Scientist: The target is an MbcA/ParS/Xre antitoxin family protein from an unclassified Thioalkalivibrio, possibly just one domain of it: MVMQAFDHWGLETDEALAMLGHAPGDLDALSHYCGGEPLPDERDALDRAGHILGIHKDLRLLFPDERDKAYRWMKTHNRAFDGCTPVAVVSREGLQGLLRIRGYLGRAVA

The starting binder is a nanobody: QVQLVESGGGLVQVGGSLRLSCVVSGSDIEGFDMGWYRQAPGKRREMVADIDGSDVKYYAGSVKGRFTISRDNAKKTSYLQMNNVKPEDTGVYYCRLLYDRVYWGQGTQVTVSS

Where do they meet?

Colleague: Numbering each chain sequentially, the site spans the target's helical residues L62, K69, R72, Y104, R107 and A108, and loop residues F63, D65, E66 and K75 through A80. The binder's CDR1 lies against R79, CDR2 near K69 and T76, and CDR3 against Y104 and A108. These structures are models, so every effect on binding is a prediction rather than a measurement.

Scientist: Take V102T, in CDR3. The valine rests against the target's A108.

Colleague: Predicted affinity rises, and this becomes the baseline. Threonine keeps that packing and hydrogen-bonds to A108's backbone, probably because it offers valine's shape with a hydroxyl. Nearby, the binder's D100 and R101 engage the target's R107, and L98 shifts from Y104 to F63. The binder's D33 loses F63, and R96 its bond to L62.

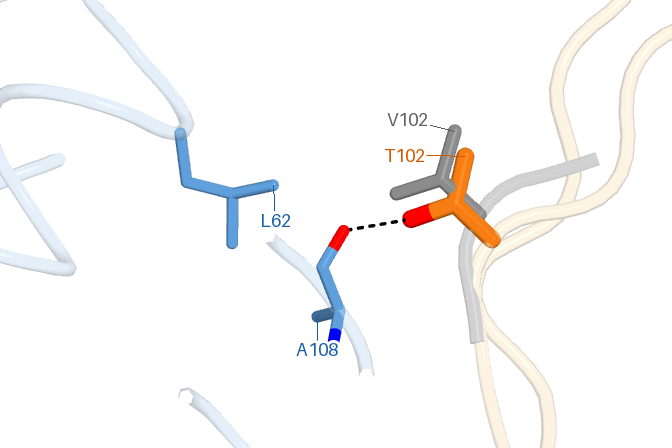
V102T is shown near the target's L62 and A108, with the old side chain gray, the new one orange and target residues blue. Dashes in these pictures mark polar contacts in a single prediction; the text counts only contacts that most of the models share.

Scientist: What about D33W/R101D? D33 in CDR1 forms a salt bridge with the target's K69, and R101 in CDR3 leans on R107.

Colleague: That is a far poorer predicted binder, with no reliable placement on the target. Trading a charge partner for a bulky ring could be costly, but either substitution may be responsible.

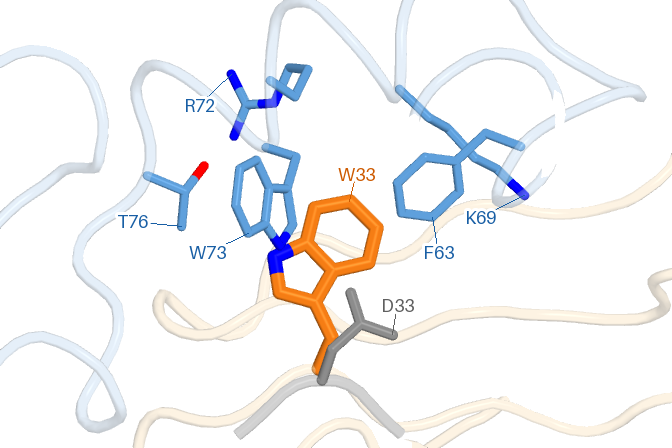
D33W is shown with the target's F63, K69, R72, W73 and T76.

Scientist: In CDR2, D50H/Y58W? Both original residues touch the target's K69, and D50 bridges to it while sitting near the like-charged E66.

Colleague: Predicted affinity falls sharply, and the model finds no convincing complex. Histidine should ease repulsion from E66 but sacrifice the salt bridge, while tryptophan needs more room. Their effects can't be separated.

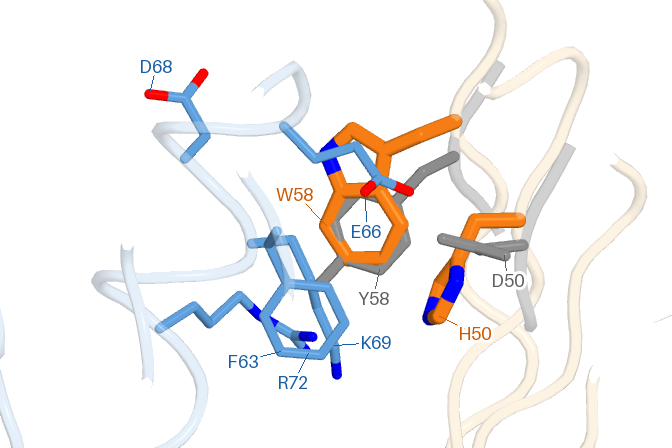
D50H/Y58W is shown with the target's F63, E66, D68, K69 and R72.

Scientist: How does G31R fare? This CDR1 glycine hydrogen-bonds to the target's R79, backbone to backbone.

Colleague: Predicted affinity falls. Arginine lies against R79, but the hydrogen bond is gone. Glycine's flexibility may help the loop fit here.

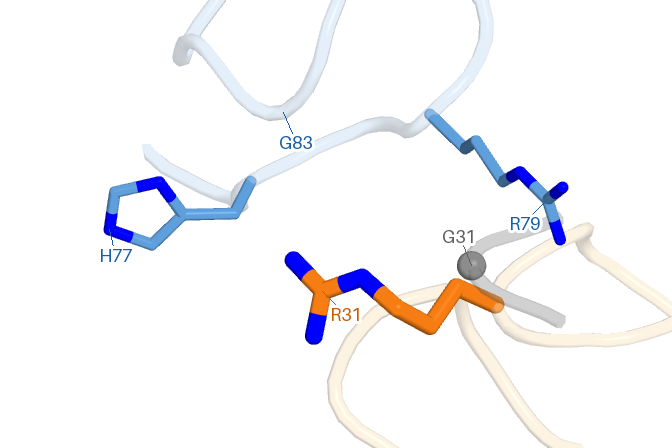
G31R is shown with the target's H77, R79 and G83.

Scientist: Consider R96I/Y99I in CDR3. R96 sits near the target's similarly charged K69, and Y99's backbone bonds to Y104.

Colleague: The candidate is a much poorer predicted binder, lacking a trustworthy pose. Any relief from repulsion is insufficient. Either isoleucine might disturb the loop's shape.

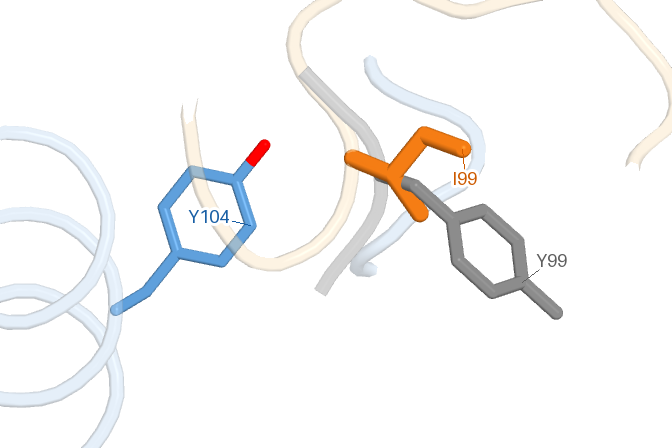
Y99I is shown beside the target's Y104.

Scientist: Back at the glycine that bonds to the target's R79, what does G31D do?

Colleague: It makes a poorer predicted binder. Aspartate touches R79 without a salt bridge and loses the backbone bond, though the binder's Y58 gains a hydrogen bond to R72. Since both charges fare poorly, backbone geometry probably matters more than charge.

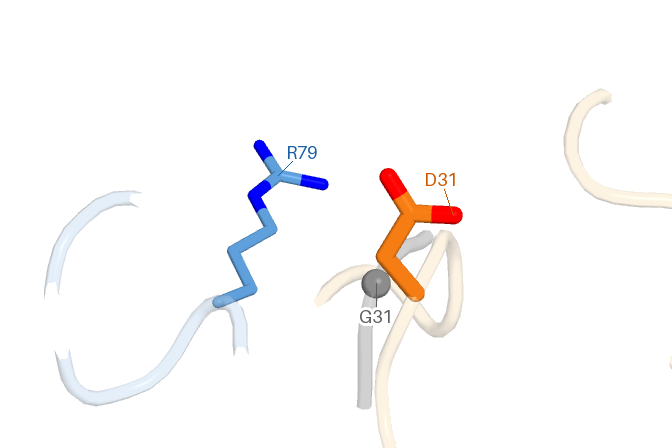
G31D is shown beside the target's R79.

Scientist: And D52P/L98R? D52 in CDR2 contacts the target's T76, while L98 in CDR3 nestles against L62 and F63.

Colleague: Predicted affinity drops steeply, leaving no dependable binding pose. Proline could distort CDR2, or arginine could be a poor match for that nonpolar patch.

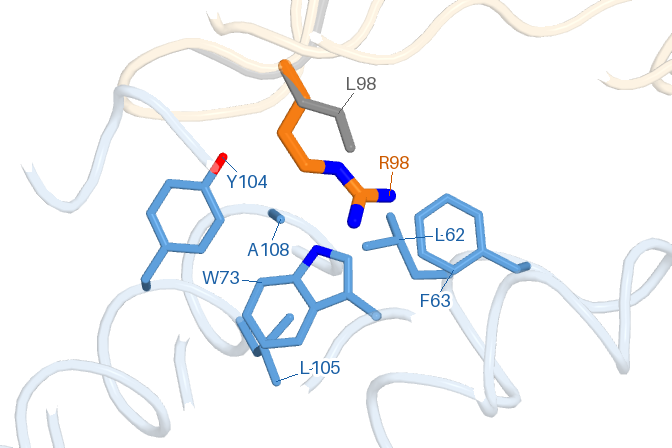
L98R, laid onto the earlier design's pose, is shown with the target's L62, F63, W73, Y104, L105 and A108.

Scientist: Suppose we take L98F/R101Q, changing the leucine on the target's L62 and F63 and the arginine on R107.

Colleague: This is a far poorer predicted binder, and its position is uncertain. Phenylalanine stays nonpolar but may be too large, although glutamine could also contribute.

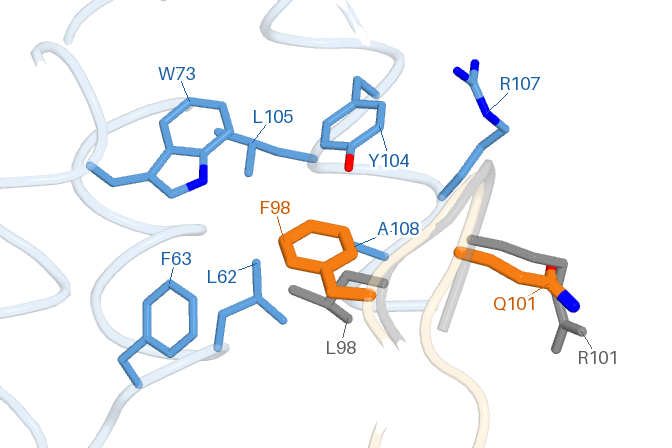
L98F/R101Q is shown with the target's L62, F63, W73, Y104, L105, R107 and A108.

Scientist: What of L98Y alone, at the same contact with L62 and F63?

Colleague: Predicted affinity falls a long way, with no credible complex. Here one substitution suffices. Together with the arginine and phenylalanine candidates, it suggests limited room at position 98.

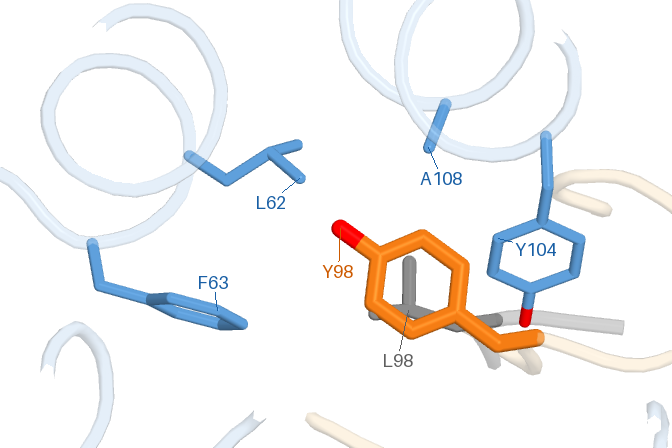
L98Y is shown with the target's L62, F63, Y104 and A108.

Scientist: Then D100L in CDR3? The aspartate's backbone hydrogen-bonds to the target's R107.

Colleague: A much poorer predicted binder results, and the model can't place it with confidence. The contacts don't explain this, since leucine could make the same backbone bond. Aspartate may help shape the loop.

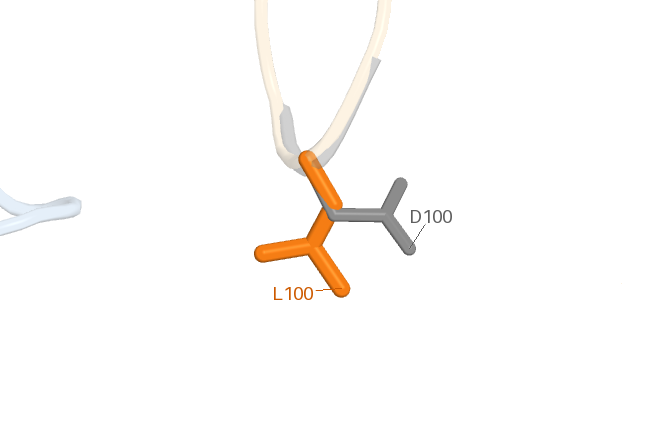
D100L is shown with no target residue close enough to be drawn.

Scientist: How about S54D in CDR2? The serine only grazes the target's T76 and H77.

Colleague: Predicted affinity rises, so S54D joins V102T in the baseline. Aspartate packs against both residues and hydrogen-bonds to H77's backbone and side chain. Its longer reach and carboxylate oxygens likely suit this polar loop.

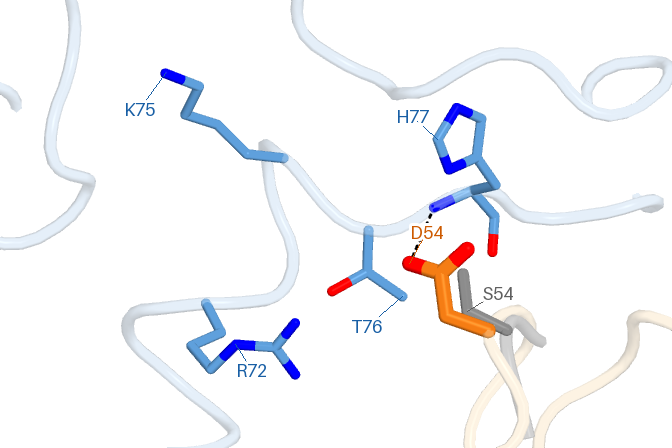
S54D is shown with the target's R72, K75, T76 and H77.

Scientist: Take V56P/T102P. V56 in CDR2 brushes the target's R72, and T102 bonds to A108's backbone.

Colleague: Predicted affinity plunges, and no clear pose emerges. Proline removes threonine's hydroxyl and constrains the backbone at both positions, so either change could be the cause.

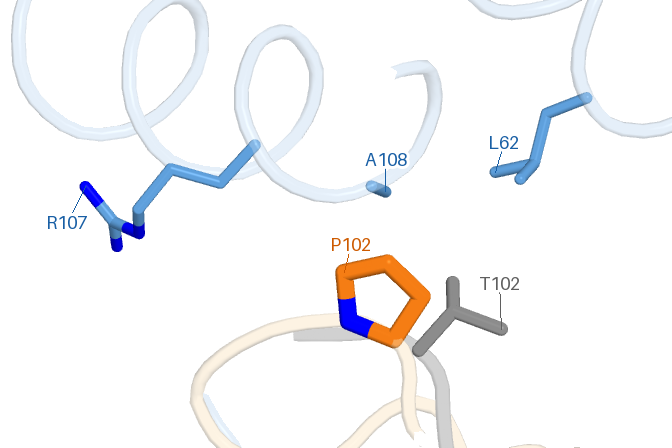
T102P is shown with the target's L62, R107 and A108.

Scientist: And V56D, at that same light contact with R72?

Colleague: Predicted affinity holds about steady, and the baseline keeps valine. Aspartate does form a salt bridge with R72. Perhaps the cost of shedding water from both charges offsets the attraction.

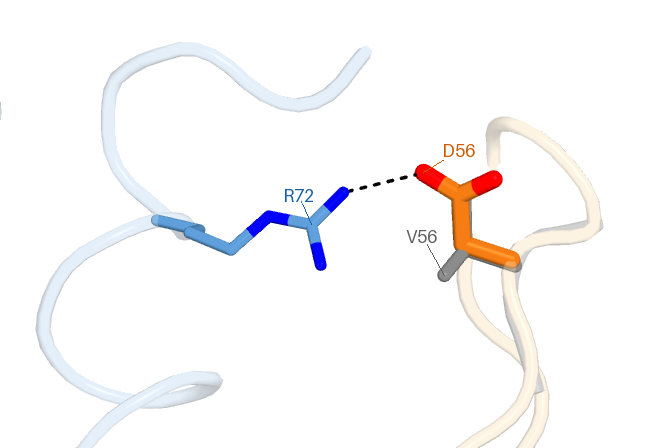
V56D is shown beside the target's R72.

Scientist: What happens with F32Y/D100G? F32 in CDR1 lies against the target's R79 and A80, and D100's backbone bonds to R107.

Colleague: It is a poorer predicted binder. Both positions keep their contacts, but the binder's Y99 loses its bond to Y104, despite new contacts with the target's W73, R72 and D68. Glycine may loosen CDR3, though this pair doesn't isolate it.

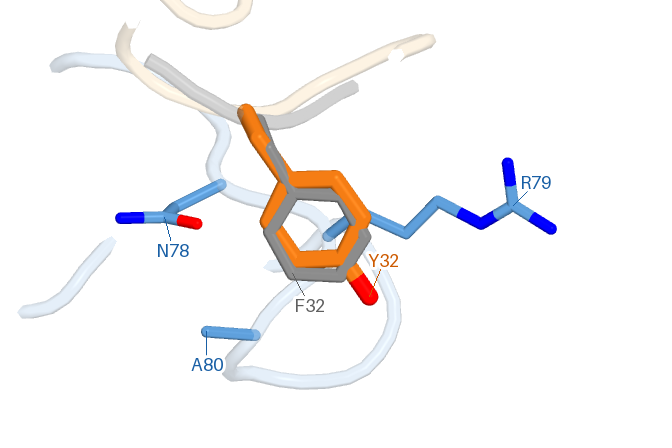
F32Y is shown with the target's N78, R79 and A80.

Scientist: Consider F32G/K57A. F32 covers the target's R79 and A80, while K57 in CDR2 has no lasting target contact.

Colleague: Predicted affinity falls heavily. G32 scarcely reaches R79, A57 remains uninvolved, and the binder's Y99 now contacts R79 and A80. Losing the ring is the likelier cause, though an indirect effect of K57A is possible.

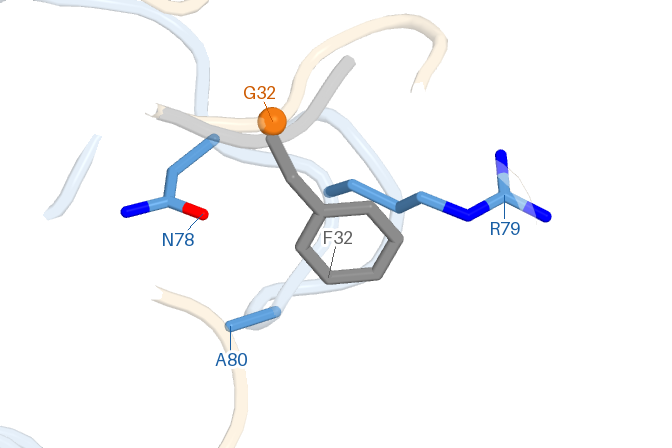
F32G is shown with the target's N78, R79 and A80.

Scientist: How does F32Y/L98I compare? The old residues touch the target's R79 and A80, and L62 and F63, respectively.

Colleague: It is a better predicted binder, and both substitutions enter the baseline. Tyrosine preserves the ring's contacts, while isoleucine keeps L62 and F63 and adds Y104. Different branching at leucine's size may fit the patch better, but neither substitution appears alone, so the credit stays with the pair.

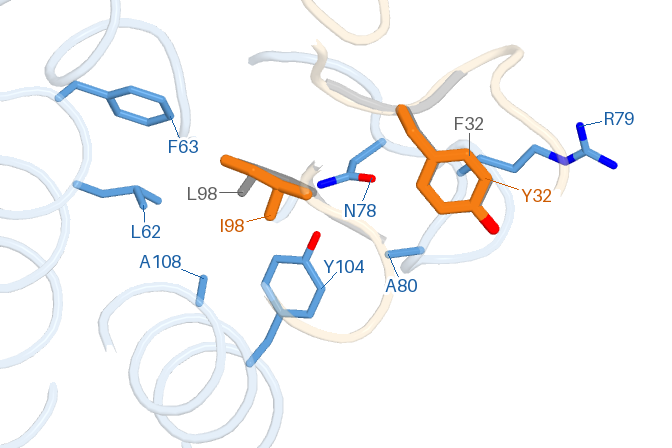
F32Y/L98I is shown with the target's L62, F63, N78, R79, A80, Y104 and A108.

Scientist: What about G53E in CDR2? The glycine makes only glancing contact with the target's T76 and H77.

Colleague: Predicted affinity falls sharply. Glutamate hydrogen-bonds to W73 and N78 and packs against T76 and N78, while the binder's D52 loses T76. The added contacts don't explain the drop, but squeezing in a charged side chain may strain the turn.

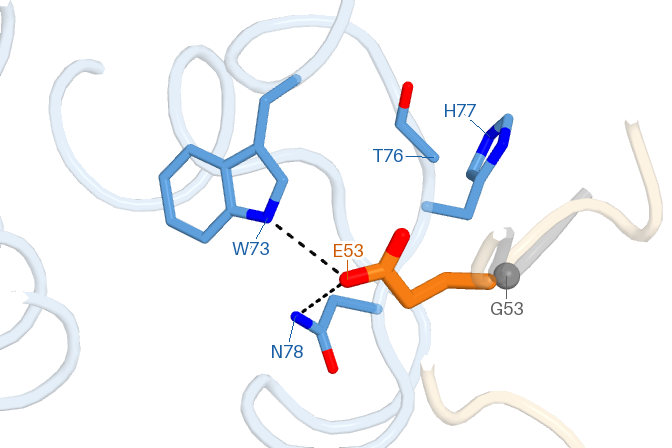
G53E is shown with the target's W73, T76, H77 and N78.

Scientist: And E30K/G31Y in CDR1? Both original residues hydrogen-bond to the target's R79 through their backbones.

Colleague: That makes a far poorer predicted binder. K30 hardly touches R79, and the binder's Y58 loses its bond to R72. Y31 packs against R79 and keeps the backbone bond, so that bond doesn't strictly require glycine. Lysine may be repelled by R79, but tyrosine's bulk could matter too.

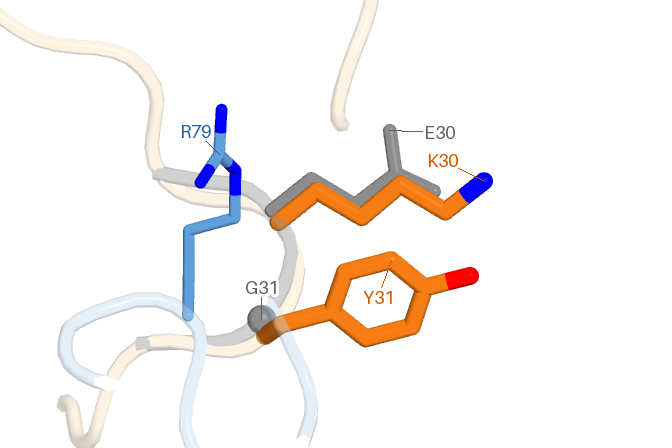
E30K/G31Y is shown beside the target's R79.

Scientist: Which design is best overall?

Colleague: The one carrying F32Y/S54D/L98I/V102T. It is a far better predicted binder than the start, with moderate confidence in the modeled interface. Its sequence is: QVQLVESGGGLVQVGGSLRLSCVVSGSDIEGYDMGWYRQAPGKRREMVADIDGDDVKYYAGSVKGRFTISRDNAKKTSYLQMNNVKPEDTGVYYCRLIYDRTYWGQGTQVTVSS

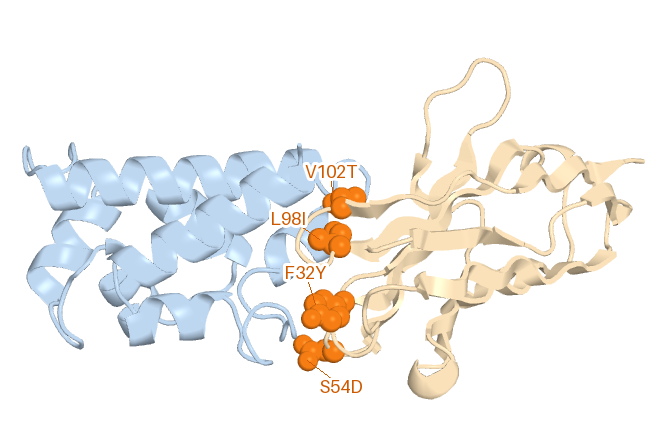
The final complex is shown with the target pale blue, the binder pale orange and side chains that differ from the start as orange spheres.

Scientist: So what does this target want from a binder?

Colleague: The predictions favor a medium, branched, nonpolar side chain at binder position 98, against the target's L62, F63 and Y104. Threonine suits 102, where it can bond to A108, and aspartate suits 54, facing H77. Around the target's R79, they favor glycine at 31 and an aromatic ring at 32, with the acidic D28 and E30 retained. The binder's D33 and D50 pair with K69, though their individual worth isn't isolated, and D100 seems worth keeping near R107.

They argue against large side chains at 98, either charge at 31, leucine at 100 and glutamate at 53, and both proline-containing candidates fare badly. Extra polar contacts alone aren't enough, as V56D and G53E show. The predicted gains come from modest changes in size that refine an existing fit.